The starting design is an antibody Fv that sits across the strands of a polyhydroxyalkanoic acid system family protein from a Xanthomonadales bacterium.

Starting design: VH: QVKLVESGGGVVQPGRSLRLSCEASGFTVSKYRMHWVRQAPGKGLEWVAVITGREGNTYYADSVKGRFTISRDNSKNTVFMQMDSLRAEDTAVYYCHRMIGSFGEAYDYWGQGTLVTVSS VL: DIQMTQSPSTLSASVGDRVTITCRASQSNYFNIAWYQQKAGKAPKLLIYKASLLASGVPSRFSGSGSETDFTLTISSLQPDDVATYYCQQSFIYQYTFGQGTKVEIK

Target: MSSILIIHQHNCSKNEACQRAEHMLDDIANDYNLKIEHDGDGQIYFSGSGIQGEVEINHEEIHISASLGFLMLAFKPIISDKIKNKLEEIF

All structures and binding changes here are computational predictions, not observations. Numbering is sequential along each chain. Binder residues carry VH or VL, and unlabelled residues are the target's.

VH faces an acidic surface, where VH Arg33 pairs with Glu37 and Asp39, VH Arg54 pairs with Glu22, and CDR-H3 reaches Gln43, Glu56 and Asn58. VL lays aromatic rings on Ser3, Leu5, Gln52 and Gly53.

## Variant 1

What follows from VH S102R with VL Y30F/Y49F/F92W?

Prediction: Predicted affinity falls. VH Arg102 packs against Asp41 but brings its positive charge near Lys14. Without their hydroxyls, VL Phe49 loses Glu56 and VL Phe30 only grazes the target, while VL Trp92 keeps Gln52 and Gly53 but gives up Ser67. Repulsion and lost contacts may both contribute. The start remains the working design.

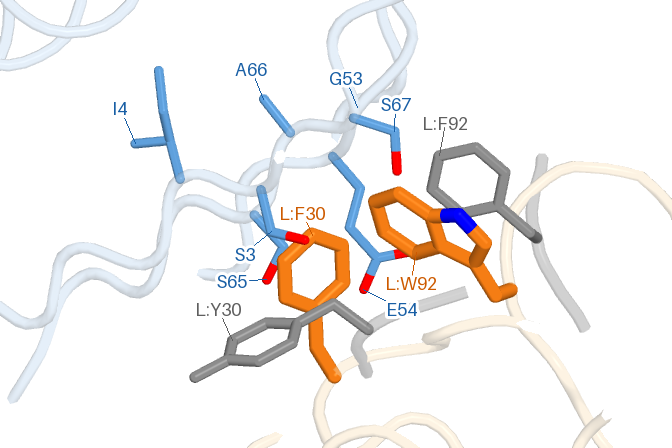
VL F92W and Y30F near Ser3, Gly53 and Ser67, with old side chains gray, new ones orange and target residues blue. Here and below, any dashes link polar atoms that lie close in one sampled model; some don't hold up in repeat predictions, and the text doesn't count them.

## Variant 2

How does VL Y30I/Y94V fare?

Prediction: It is predicted to bind more tightly and becomes the working design. VL Tyr30 lay on Ser3 and Leu5; the branched isoleucine covers Ser3, Ser65, Ala66 and Ser67, perhaps fitting these small strand residues better. VL Val94 gives up a hydrogen bond to Ser47. Elsewhere, VH Arg98 gains a salt bridge to Asp41, and Glu54 trades its salt bridge for hydrogen bonds with VL.

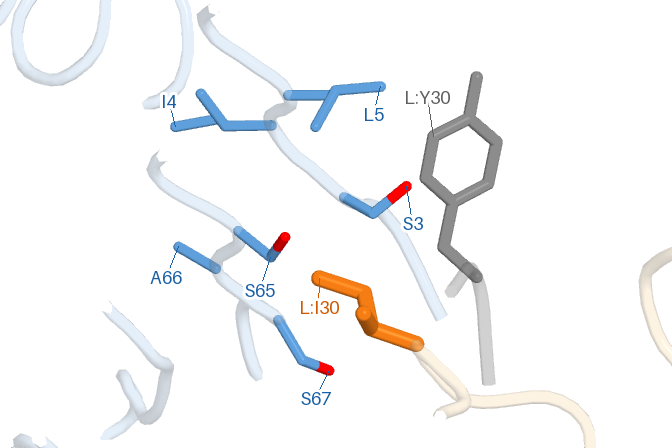
VL Y30I beside Ser3, Leu5, Ser65, Ala66 and Ser67.

## Variant 3

What does VH T52D/R98S/S102T with VL F92T do?

Prediction: The predicted effect is strongly negative, and no reliable pose emerges. Likely costs include losing the VH Arg98 salt bridge, removing the VL Phe92 ring from Gln52 and Gly53, and placing acidic VH Asp52 beside Glu37 and Asp39.

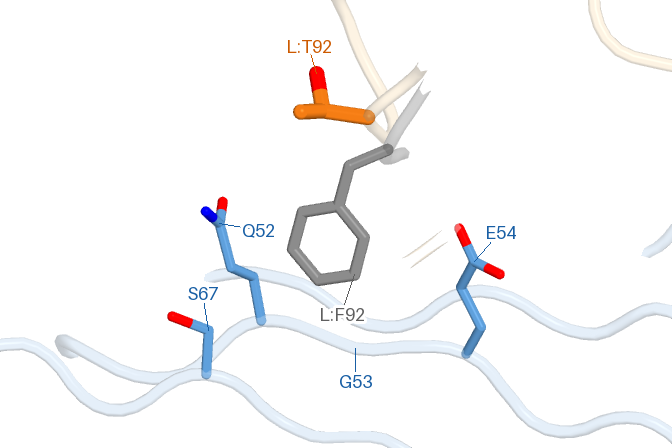
VL F92T overlaid on the earlier pose, near Gln52, Gly53, Glu54 and Ser67.

## Variant 4

How does binding respond to VH Y32Q/G53T/G101S?

Prediction: Predicted affinity falls sharply, leaving the binder's placement uncertain. VH Tyr32 had rested on loop residues Gly40 and Asp41, while the backbones of VH Gly53 and VH Gly101 bonded to Asp39 and Gln43. Losing the ring or crowding a close backbone approach could be responsible.

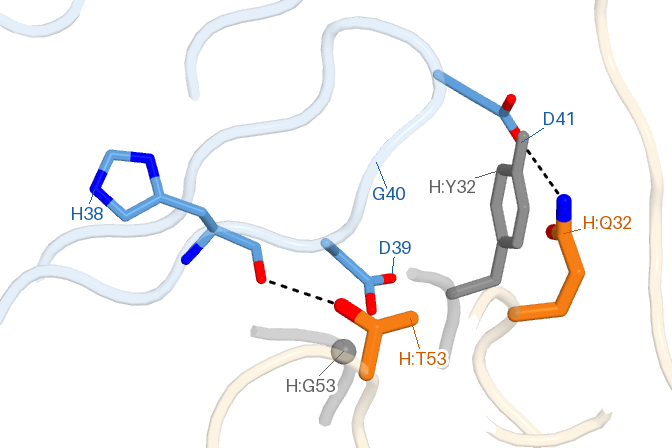
VH G53T and Y32Q beside His38, Asp39, Gly40 and Asp41.

## Variant 5

What happens with VH R33F/I100N/G101I?

Prediction: Predicted affinity rises, making this the working design. In CDR-H1, VH Phe33 exchanges arginine's salt bridges for packing across Glu37, His38, Asp39 and Tyr45, plus a backbone hydrogen bond to Asp39. This acidic strand surface apparently accommodates a flat ring. VH Asn100 and VH Ile101 touch only lightly, the latter losing glycine's bond to Gln43. The pose also shifts, and VH Thr52 bonds to Glu37, so no single replacement can take the credit.

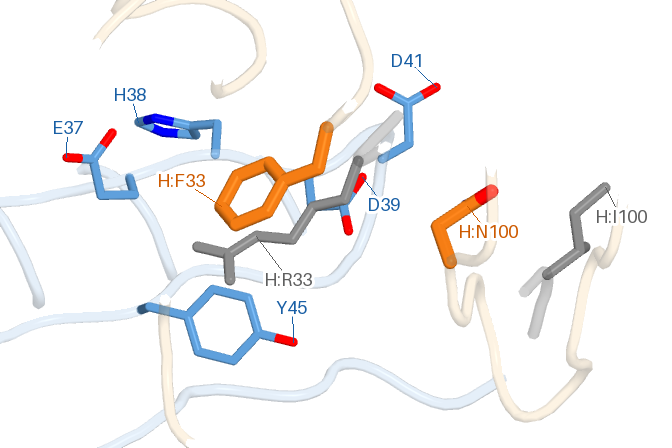
VH R33F and I100N with Glu37, His38, Asp39, Asp41 and Tyr45.

## Variant 6

What comes of VH F33Y with VL F92N?

Prediction: This variant is predicted to bind far more weakly and has no dependable pose. It adds a hydroxyl to the ring lying on Glu37 and Tyr45 and removes the ring on Gln52. Either could disturb packing.

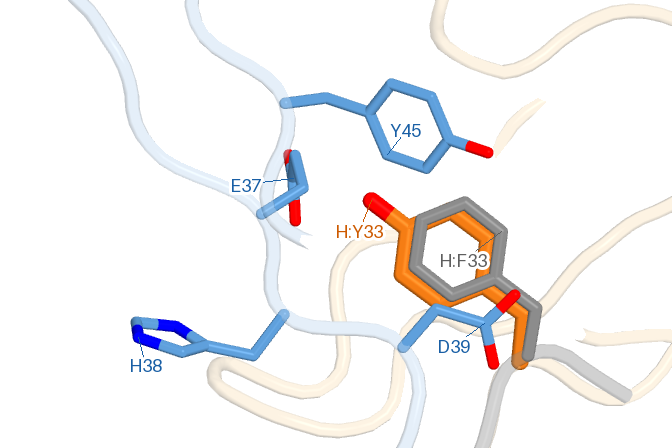
VH F33Y overlaid on the earlier pose, against Glu37, His38, Asp39 and Tyr45.

## Variant 7

What is the effect of VH G53Y/Y59W in CDR-H2?

Prediction: The predicted effect is strongly negative, with the complex unresolved. VH Gly53 had skimmed His38, where a tyrosine may lack room. Tryptophan also lacks the hydroxyl with which VH Tyr59 can bond to Lys35 and Glu37.

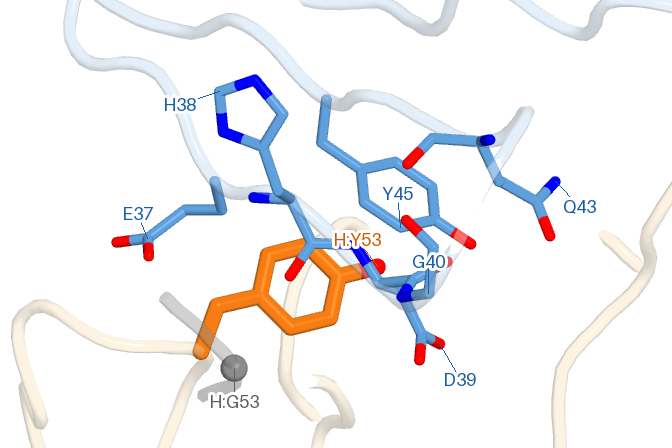
VH G53Y overlaid on the earlier pose, near Glu37, His38, Asp39 and Gly40.

## Variant 8

How does VH R54Y/I101L/F103G compare with the working design?

Prediction: Predicted affinity falls steeply. VH Phe103 had packed widely, against residues including Lys14, Cys18, Ile57 and Asn58, and glycine leaves only glancing contact. VH Tyr54 keeps His38 and bonds to Asp41 but forfeits the Glu22 salt bridge. VH Leu101 remains peripheral, so the other two replacements seem the likelier causes.

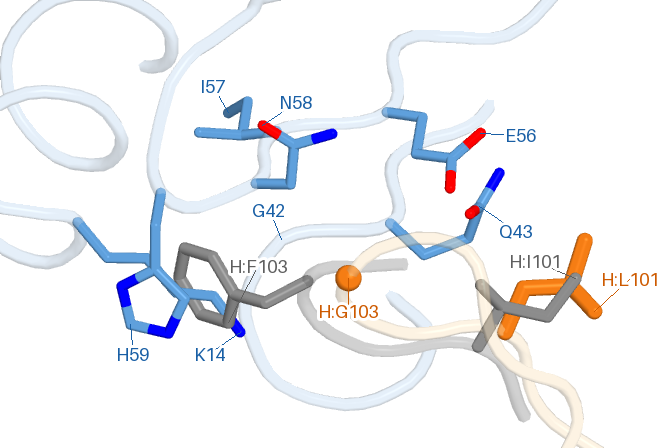
VH F103G and I101L near Lys14, Gln43, Ile57 and Asn58.

## Variant 9

What does VH F103L/G104Y do in CDR-H3?

Prediction: It is predicted to bind much more weakly. In a shifted pose, VH Leu103 holds none of phenylalanine's contacts. VH Tyr104 packs against and bonds to Asp27 in place of glycine's backbone bond to Asn58, apparently too little compensation.

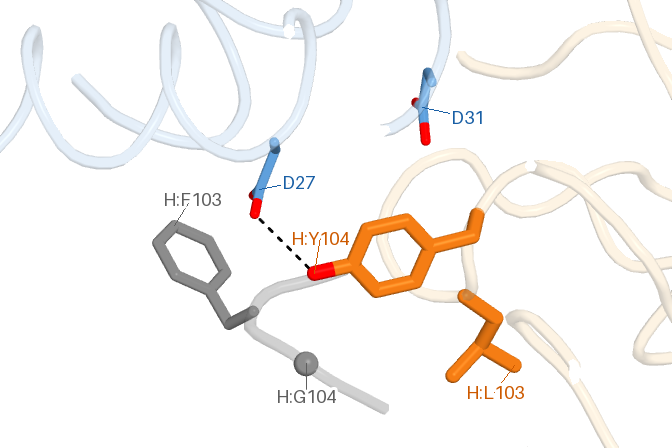
VH F103L/G104Y near Asp27 and Asp31, with the old binder overlaid on the new pose.

## Variant 10

What results from VH S102Y with VL N32L/Y96R?

Prediction: The predicted effect is positive, and all three replacements enter the working design. VH Ser102 bonded to the Asp41 backbone; tyrosine packs against Gly42 and Gln43 and bonds to Lys14 and the Ile57 backbone. A ring with a polar tip plausibly suits this mixed surface. Neither VL position makes lasting contact before or after, though indirect contributions remain possible.

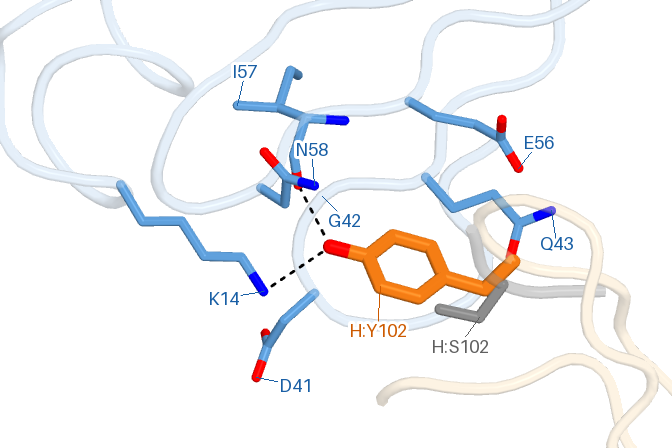
VH S102Y among Lys14, Gly42, Gln43 and Ile57, with the old binder overlaid on the new pose.

## Variant 11

Where does VH R54L with VL I30V/F92L leave binding?

Prediction: Predicted affinity is about unchanged, and the working design stays. VH Leu54 retains packing on His38 without arginine's hydrogen bond or its Glu22 salt bridge. VL Leu92 still covers Gln52, and VL Val30 loses only a faint contact. As the pose shifts, new contacts, including a bond from VH Tyr59 to Glu37, may offset the losses.

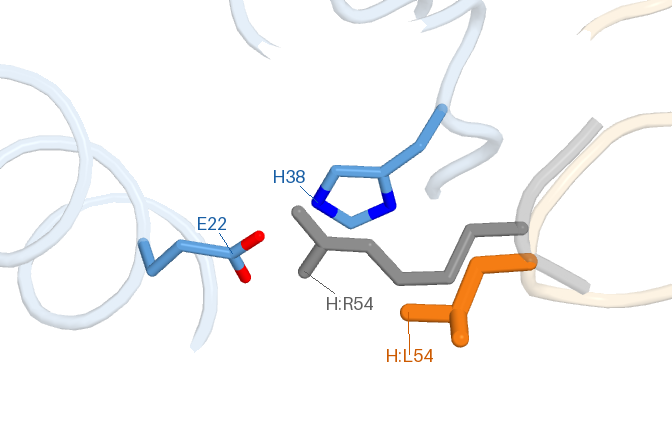
VH R54L beside Glu22 and His38.

## Variant 12

How does VH F33Y/F103K with VL F92Y fare?

Prediction: Predicted affinity falls greatly, and the binder cannot be placed with confidence. Three packing phenylalanines become more polar. Lysine may substitute poorly for the ring on Glu56, Ile57, Asn58 and His63, but no new contacts are available to test that idea.

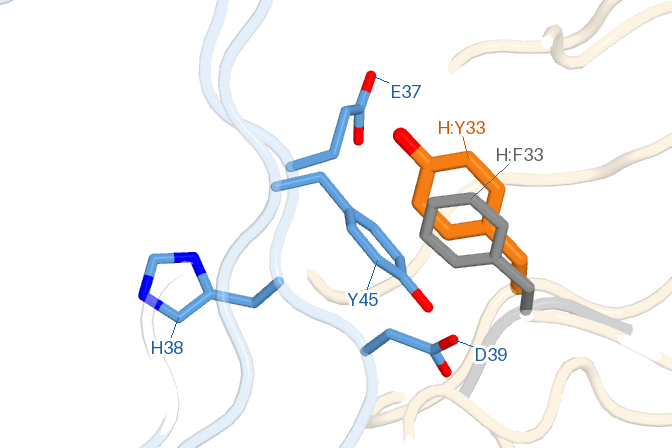
VH F33Y superimposed on the earlier pose, with Glu37, His38, Asp39 and Tyr45.

## Variant 13

What follows from VH F33H/G53R/F103A?

Prediction: The variant is predicted to bind far more weakly, with no trustworthy pose. VH His33 offers a smaller, more polar ring, VH Arg53 adds bulk near His38, and VH Ala103 drops a packed ring. Any of these might contribute.

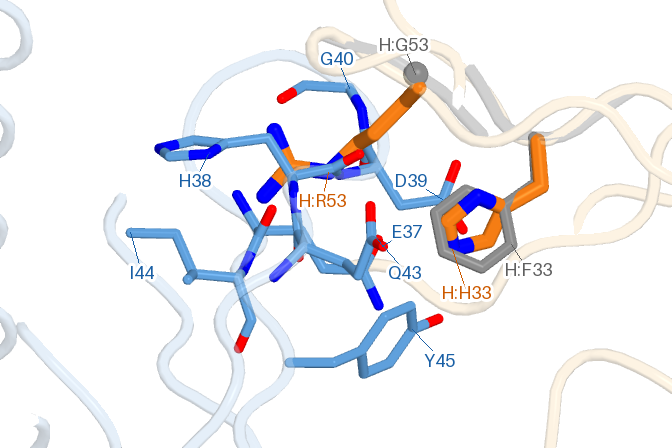
VH F33H and G53R overlaid on the earlier pose, near Glu37, His38, Asp39 and Tyr45.

## Variant 14

What happens with VH F103D and VL N29A/S91Y/I93T?

Prediction: Predicted affinity rises, and this becomes the working design. The pose shifts, and VH Asp103 leaves phenylalanine's Glu56 contact, keeps Asn58 and hydrogen-bonds to the side chain and backbone of His59. A short acceptor seems to suit this target loop. VL Tyr91 gains a backbone bond to Tyr45, VL Thr93 moves from Tyr45 to Gln52, and VL Ala29 loses a marginal contact. Their separate contributions are unknown.

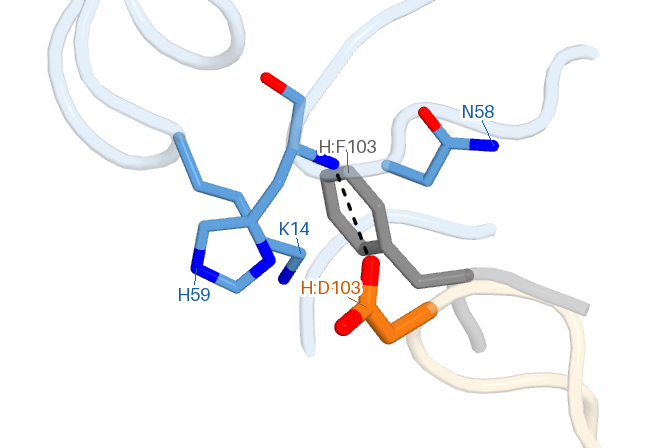
VH F103D near Lys14, Asn58 and His59, with the old binder overlaid on the new pose.

## Variant 15

What is the effect of VH F33M/D103N with VL F92N/T93I?

Prediction: The predicted effect is negative. VH Met33 and VL Ile93 keep their predecessors' partners, and VH Asn103 holds His59 but loses Asn58. The clearest loss is at VL Asn92, which only brushes the target where phenylalanine covered Gln52, Gly53, Ala66 and Ser67. That missing packing may explain the decline.

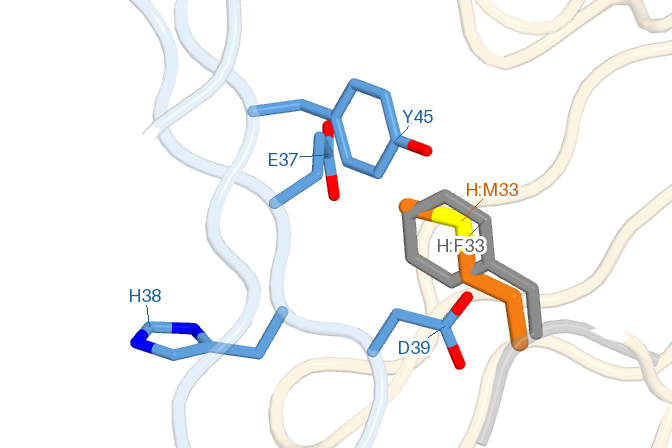
VH F33M against Glu37, His38, Asp39 and Tyr45.

## Variant 16

How does binding respond to VH F33Y/N100H?

Prediction: This variant is predicted to bind more weakly. VH Tyr33 preserves phenylalanine's contacts and VH His100 packs on Asp39, which asparagine only grazed, so the local contacts do not explain the result. Losses nearby, including the bond from VH Thr52 to Glu37, may matter.

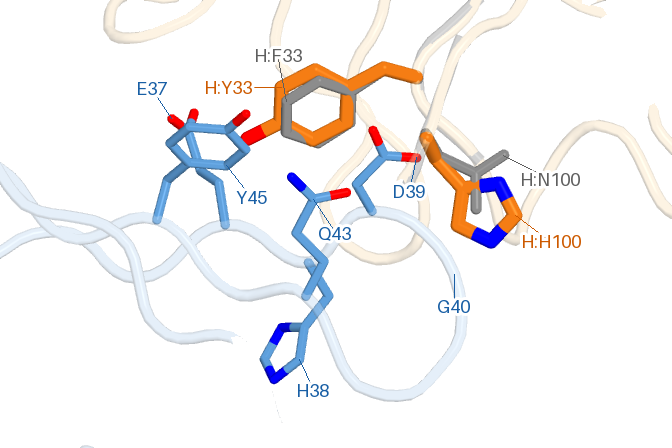
VH F33Y/N100H beside Glu37, Asp39, Gln43 and Tyr45.

## What the target wants

Variant 14 is the best design and is predicted to bind far more tightly than the start. It carries VH R33F/I100N/G101I/S102Y/F103D and VL N29A/Y30I/N32L/S91Y/I93T/Y94V/Y96R.

Final design: VH: QVKLVESGGGVVQPGRSLRLSCEASGFTVSKYFMHWVRQAPGKGLEWVAVITGREGNTYYADSVKGRFTISRDNSKNTVFMQMDSLRAEDTAVYYCHRMNIYDGEAYDYWGQGTLVTVSS VL: DIQMTQSPSTLSASVGDRVTITCRASQSAIFLIAWYQQKAGKAPKLLIYKASLLASGVPSRFSGSGSETDFTLTISSLQPDDVATYYCQQYFTVQRTFGQGTKVEIK

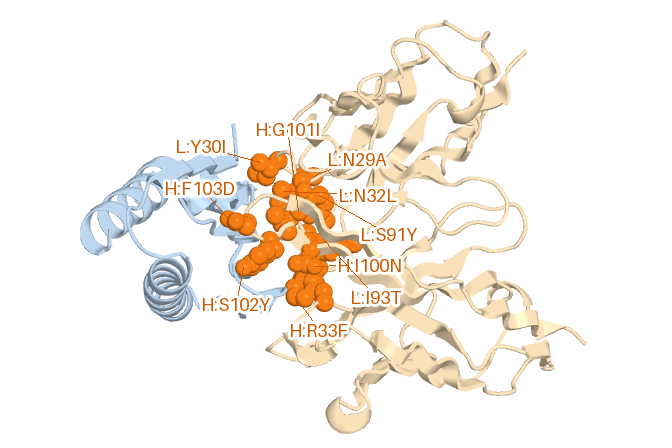
The final complex, with the target pale blue, the binder pale orange and side chains differing from the start as orange spheres.

Since replacements always came in groups, preferences at single positions are inferences. The predictions favor phenylalanine at VH 33, spanning Glu37 to Asp39 and Tyr45, with polar VH Thr52, VH Asn57 and VH Tyr59 bonding to Glu37. In CDR-H3, they favor tyrosine at VH 102 and, at VH 103, either a broadly packed phenylalanine or an aspartate bonding to His59.

On VL, they favor a branched hydrophobic residue at 30, over Ser3 and Leu5, and a hydrophobic one at 92, over Gln52, where leucine was tolerated in place of phenylalanine. Salt bridges join VH Arg54 to Glu22, VL Lys50 to Glu56 and VL Arg96 to Asp39, although the first appears dispensable.

The predictions argue against enlarging VH Gly53, putting tyrosine at VH 33, placing positive charge near Lys14, using small polar residues at VL 92, or removing the ring at VH 103 without supplying new contacts.